Redesigning a nanobody against a DUF6455 protein

The target was a DUF6455 domain-containing protein from Rhodobacterales, possibly just one domain of it: MTPLGDLRRHFLLVKGMAKATDTDVEGAYAAGRLDQDEWAEMVRACRGCQWTKGCEAWLDGGQGAAVAPKPCCNRARLAMVRLEEELAG

The starting nanobody, numbered sequentially along its chain: QVQLVESGGGLVQAGGSLRLSCAASGFTNIVWRMEWYRQAPGKEREGVASIRRRGHGTRYADSVKGRFTISRDNAKNTVYLQMNSLKPEDTAVYYCNVDALTSAYGDRNYWGQGTQVTVSA

In silico complex, binder last:
């Protein structure tokens, strides 16, 4: 059983992954498509992630992608945020 | 070395058009967002238009909607601002801003030197 990761570290990793995958979570929040509880769940999922070192390396590599890497716990949620934005516009 | 090179400013009569360009070079990181800001004499700098890496999520200030169009060429890391139906109140120094993800834990904003746009009555 792995203890949960640091809150601030994973909050920043979620923000970084969103930017690296062209996902405007701030805009979604402002528009009401993403609420405070959903934000908290994204961070909590990331805190339980077994791939934290890989995530850091991928983000530091500066490549980004259209979709988050498969090991990312927020891959599906980030994809849904992008889809909802496209449908809203 | 990170470099932002703005061009396209000048003097134009009301009703005219200008196209601004901002070429961003030297970035090894994700350029998440590119934006145009402007600052008129005696006023605070204000956002004009914004565009994300994939050309989605364009946003405009209410005062320029329908007249200005932001676009982006990712192969060149260049952002454009097409300004049509210009008005004297559009007179300002226009600045390019780049928001780049610099590490897993941070981002940084980079600013150009600005280009003057003057719209005469």
């Amino acid at each position: 059983m792995t203890p949960l990761g640091d809150l601030r570290r994973h909050f920043l990793l979620v923000k970084g992954m969103a930017k690296a995958t062209d996902t405007d979570v701030e805009g979604a929040y402002a528009a009401g498509r993403l609420d405070q509880d959903e934000w908290a769940e994204m961070v909590r999922a990331c805190r339980g992630c077994q791939w934290t070192k890989g995530c850091e390396a991928w983000l530091d590599g500066g490549q980004g992608a259209a979709v988050a890497p498969k090991p990312c716990c927020n891959r599906a949620r980030l994809a849904m945020v992008r889809l909802e934005e496209e449908l809203a516009g | 070395q990170v470099q932002l090179v703005e061009s396209g400013g000048g003097l134009v009569q009301a009703g005219g058009s200008l196209r601004l360009s901002c070429a961003a070079s030297g970035f090894t990181n994700i350029v998440w967002r590119m934006e145009w800001y402007r600052q008129a004499p005696g006023k605070e700098r204000e956002g004009v238009a914004s565009i994300r890496r994939r050309g989605h999520g364009t946003r405009y200030a209410d005062s320029v909607k329908g007249r200005f169009t932001i676009s982006r060429d990712n192969a060149k890391n260049t952002v454009y601002l097409q300004m049509n139906s210009l008005k004297p109140e559009d007179t300002a120094v226009y600045y390019c801003n780049v928001d780049a993800l610099t590490s897993a834990y941070g981002d940084r904003n980079y600013w150009g030197q600005g280009t003057q746009v003057t719209v005469s009555a």

All structures and effects described here came from computer predictions, and none was confirmed by experiment.

The first design changed the binder's aspartate 99 to glutamate and tyrosine 105 to aspartate, and was dropped for weaker predicted binding than the starting reference. Both positions lie in CDR3, where Asp99 had formed a salt bridge with target Lys19, and Tyr105 had rested against target Arg9, Leu12, Leu13 and Glu56. A small acid would cover that patch poorly, but the variant could not be placed reliably, and either substitution might have been responsible.

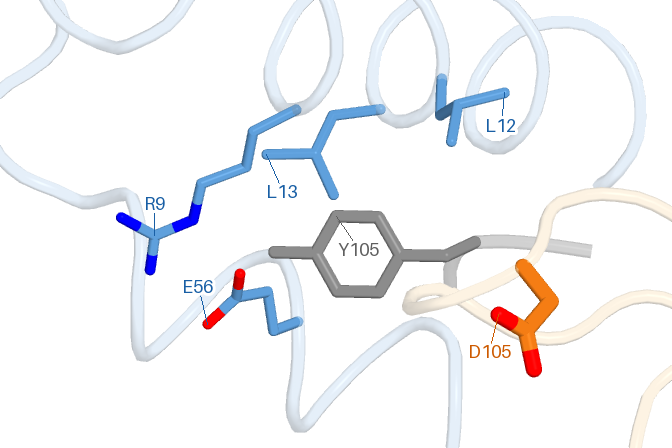
Tyrosine 105 to aspartate beside target Arg9, Leu12, Leu13 and Glu56, with the old side chain gray, the new one orange and the target's residues blue. In every panel, a dashed line is a polar contact in that particular model; the text follows the consensus of the predictions, so the two can differ.

With arginine 54 changed to serine in CDR2, predicted binding held, and the reference stayed. Arginine had leaned against target Asp22, while serine hydrogen-bonded to it, apparently an even trade.

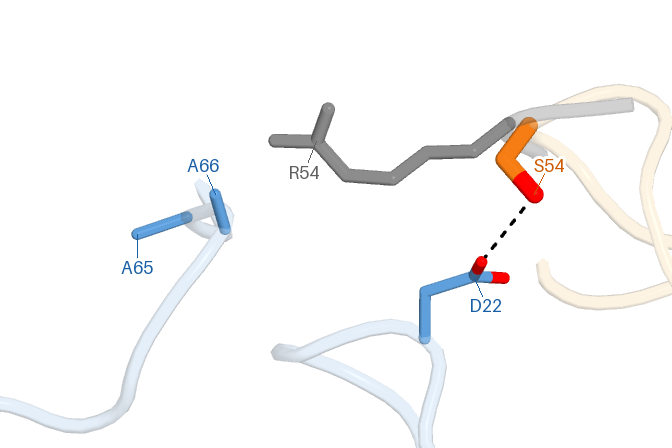
Arginine 54 to serine, with target Asp22, Ala65 and Ala66.

For the binder with isoleucine 30 changed to valine in CDR1, the modelled association was less favorable than the reference's. Isoleucine had reached target Ala20, Gln63 and Gly64. The shorter valine kept Gln63 and made a backbone hydrogen bond with Gly62, but lost Ala20 and Gly64. This spot seemed to need a longer hydrophobic side chain.

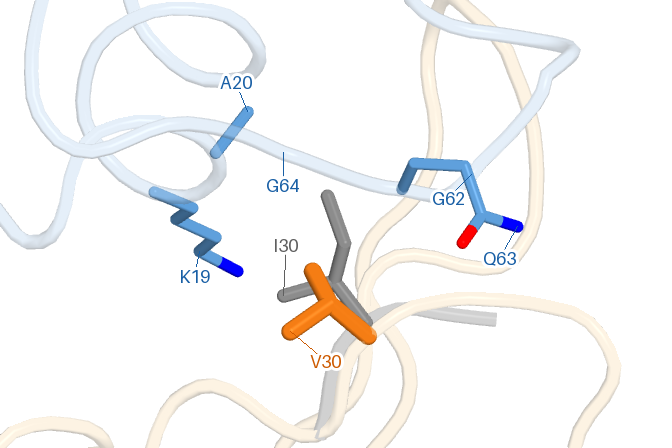
Isoleucine 30 to valine, with target Ala20, Gly62, Gln63 and Gly64.

A design combining isoleucine 30 to asparagine with alanine 104 to valine was expected to bind far less tightly. Asparagine put a polar group where isoleucine had met target Ala20. Valine added bulk in CDR3, where alanine had fitted against target Glu56 and Leu59 and hydrogen-bonded through its backbone to Asp60. Either could have hurt, and no dependable structure emerged to tell them apart.

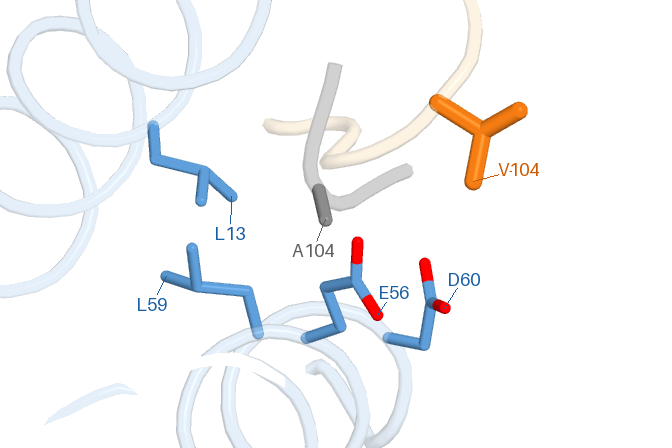
Alanine 104 to valine, laid onto the earlier design's pose, with target Leu13, Glu56, Leu59 and Asp60.

Given arginine 53 to lysine and tyrosine 105 to methionine, the binder was predicted to engage the target less readily. Arg53, in CDR2, had only grazed target Ala20 and Asp22, and lysine preserved its charge. Methionine could not reproduce the tyrosine's hydrogen bonds to target Arg9 and Glu56, though the variant's placement was too uncertain to confirm a cause.

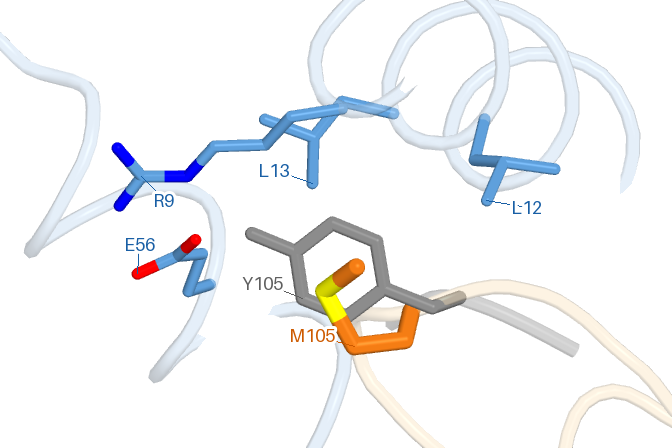
Tyrosine 105 to methionine, with target Arg9, Leu12, Leu13 and Glu56.

The arginine 52 to methionine variant was predicted to bind far better and became the reference. In CDR2, arginine had formed salt bridges with target Asp22, Asp24 and Glu85, whereas methionine lay along Asp22, Thr23 and Asp24. The binder's Trp32 left that loop, while its His56 gained contacts with target Asp22 and Arg82 and a hydrogen bond to Glu85. Burying a charge means stripping away its water, so a flexible, neutral side chain may have fitted here more cheaply while letting His56 move in.

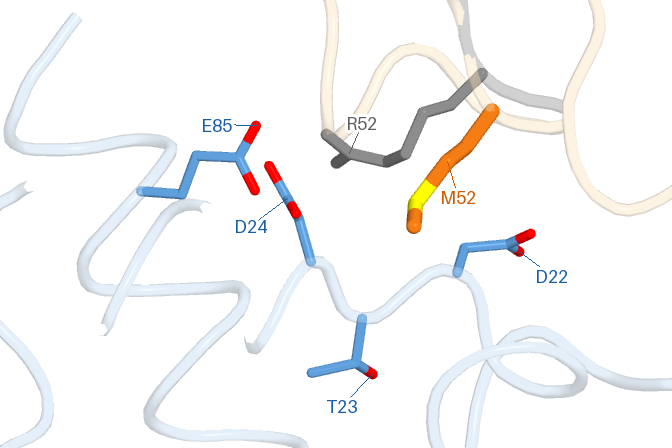
Arginine 52 to methionine, with target Asp22, Thr23, Asp24 and Glu85.

With isoleucine 30 changed to glycine and arginine 54 to serine, predicted binding worsened sharply. Glycine lost target Ala20 and hardly reached Gly62. Serine replaced what was now a salt bridge to target Asp22 with hydrogen bonds, and the binder's His56 lost its bond to Glu85. Since serine had been harmless earlier and valine at 30 had not, the missing isoleucine was the likelier cause.

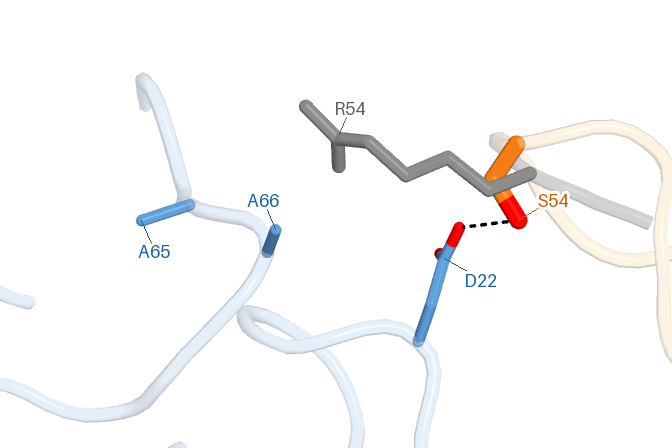
Arginine 54 to serine, with target Asp22, Ala65 and Ala66.

For the binder carrying isoleucine 30 to aspartate and glycine 55 to serine, the computed association was strongly disfavored. Aspartate brought a charge to a position that had faced target Ala20 and Gly62. Serine may have constrained CDR2 where glycine had just brushed target Glu85. Without a trustworthy model of the complex, both explanations remained guesses.

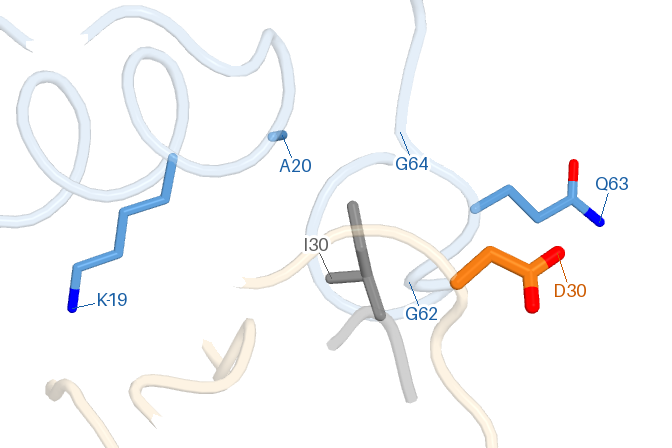
Isoleucine 30 to aspartate, with target Ala20, Gly62, Gln63 and Gly64.

A design pairing arginine 54 to serine with aspartate 99 to lysine was expected to bind more tightly, and it became the reference. Serine stayed against target Asp22 without the salt bridge, and the binder's Leu101 gained target Ala20, although His56 lost its Glu85 hydrogen bond. Asp99 had no lasting target contact by this stage, and neither did lysine. The contacts therefore did little to explain the gain, which belonged to the pair.

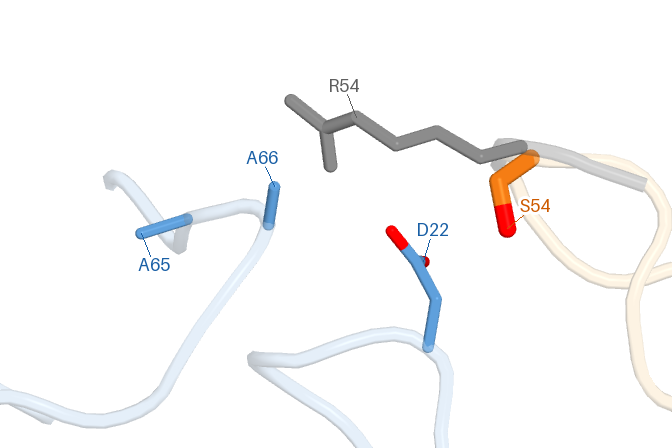
Arginine 54 to serine, with target Asp22, Ala65 and Ala66.

Given asparagine 29 to tyrosine and methionine 52 to arginine, the binder was predicted to engage the target much less readily. In CDR1, asparagine had skimmed target Gly62, and tyrosine found no stable partner. Arginine regained salt bridges to target Asp22 and Glu85 but lost Thr23, and the binder's His56 no longer rested on Arg82 and Glu85. This fitted the earlier preference for methionine, though tyrosine may have contributed.

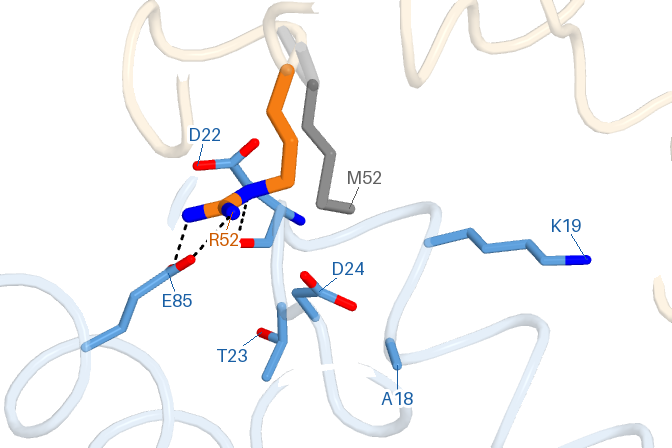
Methionine 52 to arginine, with target Asp22, Thr23, Asp24 and Glu85.

The variant with arginine 53 to leucine and aspartate 107 to asparagine was dropped for far weaker predicted binding. Where arginine had made only glancing contacts, leucine touched target Gly64 and hydrogen-bonded through its backbone to Asp22. In CDR3, the neutral asparagine gave up Asp107's salt bridge to target Lys19. That lost charge pair was a plausible cause, but was not tested alone.

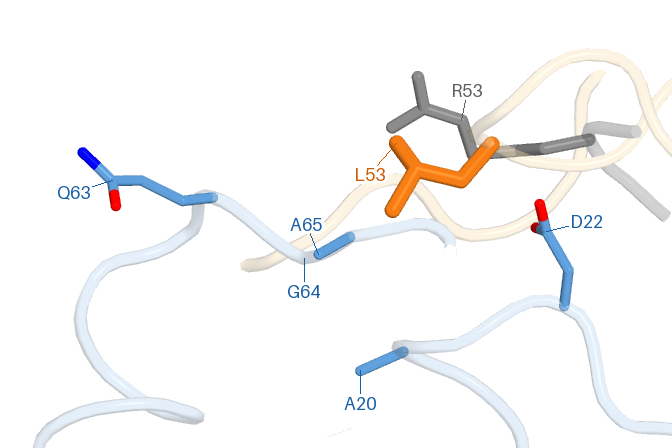
Arginine 53 to leucine, with target Ala20, Asp22, Gln63 and Gly64.

With lysine 99 changed to asparagine, predicted binding fell steeply. Neither residue held a steady contact with the target, yet the binder's Met52 lost target Thr23, His56 lost Arg82, and Ile30 lost its backbone bond to Gly62. Lysine may have acted indirectly, by shaping the loops or through attraction to a largely acidic target surface.

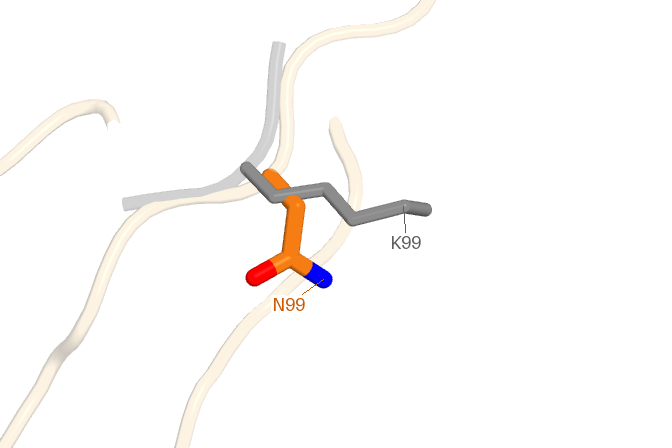
Lysine 99 to asparagine, with no target residue close enough to be drawn.

For the binder carrying arginine 53 to phenylalanine and alanine 104 to glycine, the modelled association was much less favorable. Phenylalanine made a backbone hydrogen bond to target Asp22. Glycine lost alanine's hold on target Glu56, Leu59 and Asp60, although the binder's Tyr105 picked up Leu59 and Asp60. Binder His56 and Gly57 also lost contacts with target Glu85, suggesting that both loops had been disturbed.

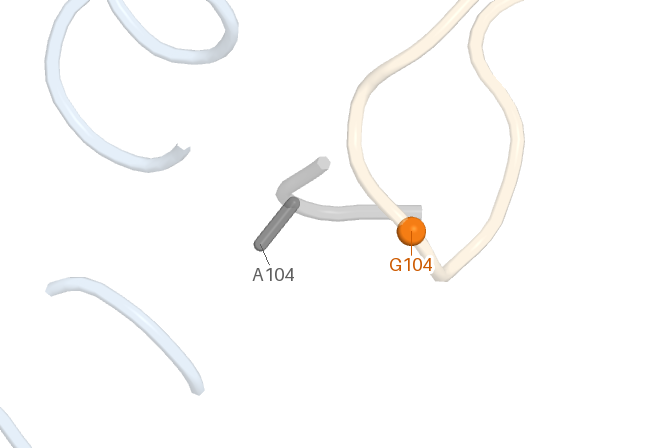
Alanine 104 to glycine, with the old binder laid onto the new pose and no target residue close enough to be drawn.

A design with methionine 52 to arginine and aspartate 107 to tryptophan was expected to bind far less tightly. It removed both the methionine lying along target Asp22, Thr23 and Asp24 and the acid paired with target Lys19. Both losses echoed earlier designs, but no reliable structure showed how the new residues sat.

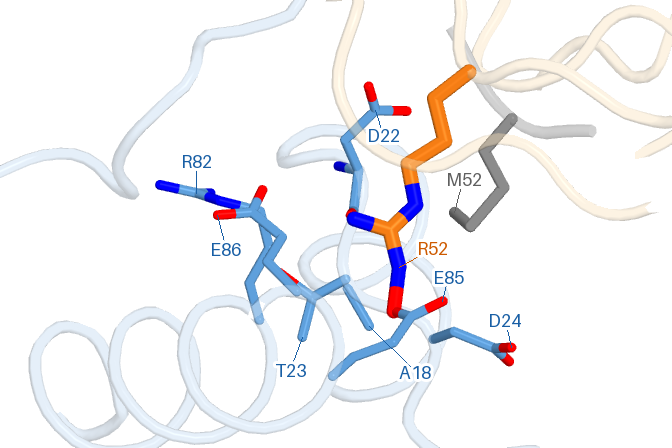
Methionine 52 to arginine, with target Asp22, Thr23, Asp24 and Glu85.

Given leucine 101 to glycine and serine 103 to proline, the binder was predicted to engage the target much less readily. Leucine had covered target Lys19 and Ala20, while serine had lightly touched Asp60. Glycine removed that cover and proline restricted the CDR3 backbone. The variant's position was too uncertain to separate these effects.

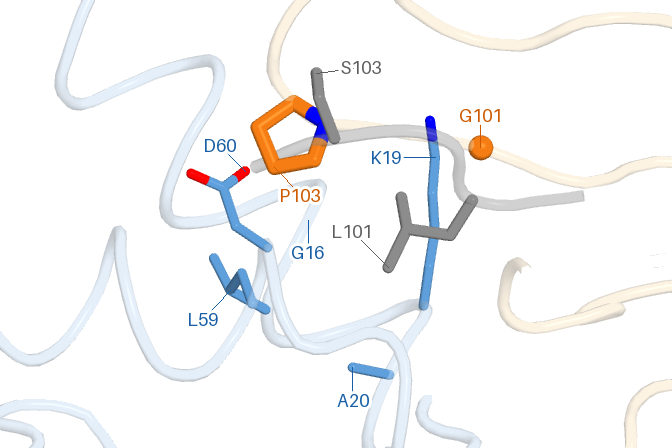
Leucine 101 to glycine and serine 103 to proline, laid onto the earlier design's pose, with target Gly16, Lys19, Ala20, Leu59 and Asp60.

The variant with isoleucine 30 to leucine and tyrosine 105 to glutamate was predicted to bind better and became the reference. Isoleucine had by now been touching only target Gly62, whereas leucine spanned Ala20, Gly62 and Gly64. Glutamate gave up the tyrosine's contacts apart from a brush with target Leu12, and the binder's Ala104 left Glu56 and Leu59. Meanwhile, binder Arg53 gained a backbone bond to target Asp22, His56 regained its bond to Glu85, and Leu101 reached Gly16. The binder seemed to have settled differently, and neither substitution could be credited alone.

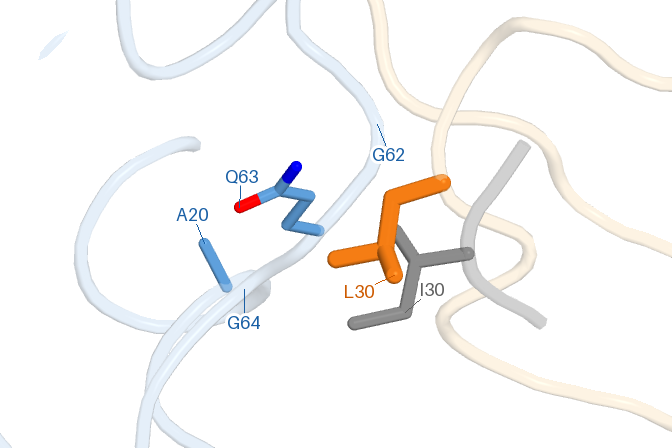
Isoleucine 30 to leucine, with target Ala20, Gly62, Gln63 and Gly64.

With serine 54 changed to proline and leucine 101 to valine, predicted binding worsened. Proline still touched target Asp22, and valine kept leucine's contacts with target Gly16, Lys19 and Ala20 while adding Leu59. However, the binder's Met52 lost Thr23, Arg53 lost its backbone bond to Asp22, and His56 lost its bond to Glu85.

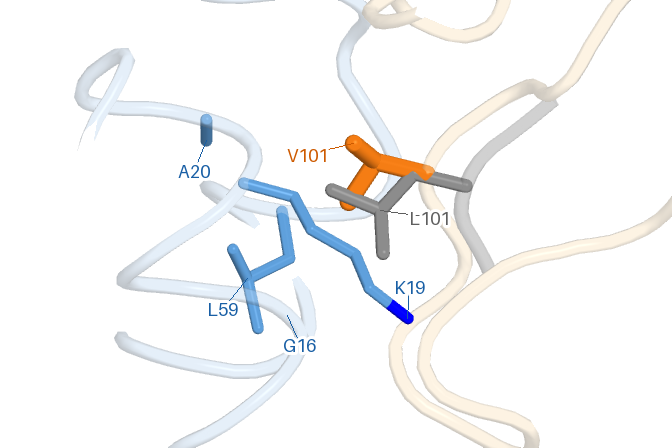
Leucine 101 to valine, with target Gly16, Lys19, Ala20 and Leu59.

For the binder carrying only leucine 101 to valine, the computed association was also less favorable than the reference's. Valine again added target Leu59, and the same CDR2 contacts disappeared, so proline was not needed for those losses. The shorter, branched side chain may have drawn CDR3 closer at CDR2's expense.

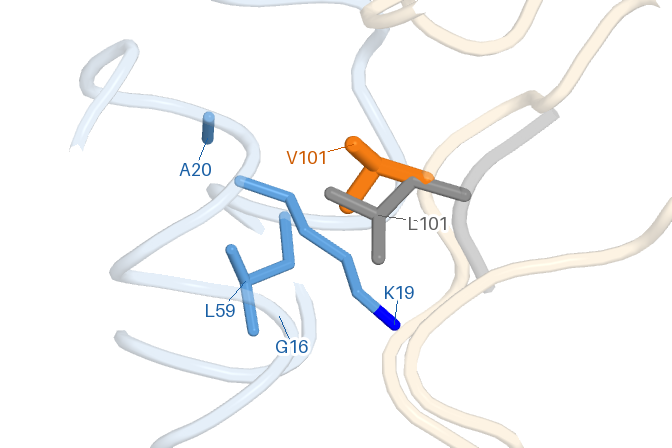
Leucine 101 to valine, with target Gly16, Lys19, Ala20 and Leu59.

The best design overall carried Leu30, Met52, Ser54, Lys99 and Glu105. It was predicted to bind far better than the starting nanobody, with a confidently modelled interface.

Its sequence was: QVQLVESGGGLVQAGGSLRLSCAASGFTNLVWRMEWYRQAPGKEREGVASIMRSGHGTRYADSVKGRFTISRDNAKNTVYLQMNSLKPEDTAVYYCNVKALTSAEGDRNYWGQGTQVTVSA

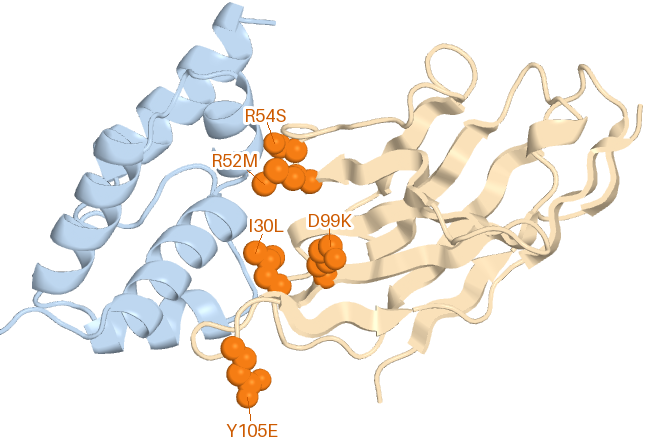
The whole final complex, with the target pale blue, the binder pale orange and the side chains that differ from the start as orange spheres.

The predictions favored long hydrophobic side chains at the binder's key positions: leucine at 30 against target Ala20, Gly62 and Gly64, methionine at 52 along Asp22 to Asp24, and leucine at 101 over Gly16, Lys19 and Ala20. Polar contacts surrounded them. Binder Arg53 and Arg59 paired with target Asp22 and Asp24, His56 and Gly57 hydrogen-bonded to Glu85, Ser103 bonded to Asp60, and Asp107 paired with Lys19, which Trp32 also touched. Lysine was preferred to asparagine at 99 despite making no steady contact, while serine at 54 and glutamate at 105 were accommodated.

The clearest things to avoid were arginine at 52 and shorter side chains at 30 or 101. Designs with a polar residue at 30, or without Arg53, Ala104 or Asp107, also fared poorly, though always alongside another substitution. On this acidic surface, the predictions favored a close fit across the loops over simply adding salt bridges.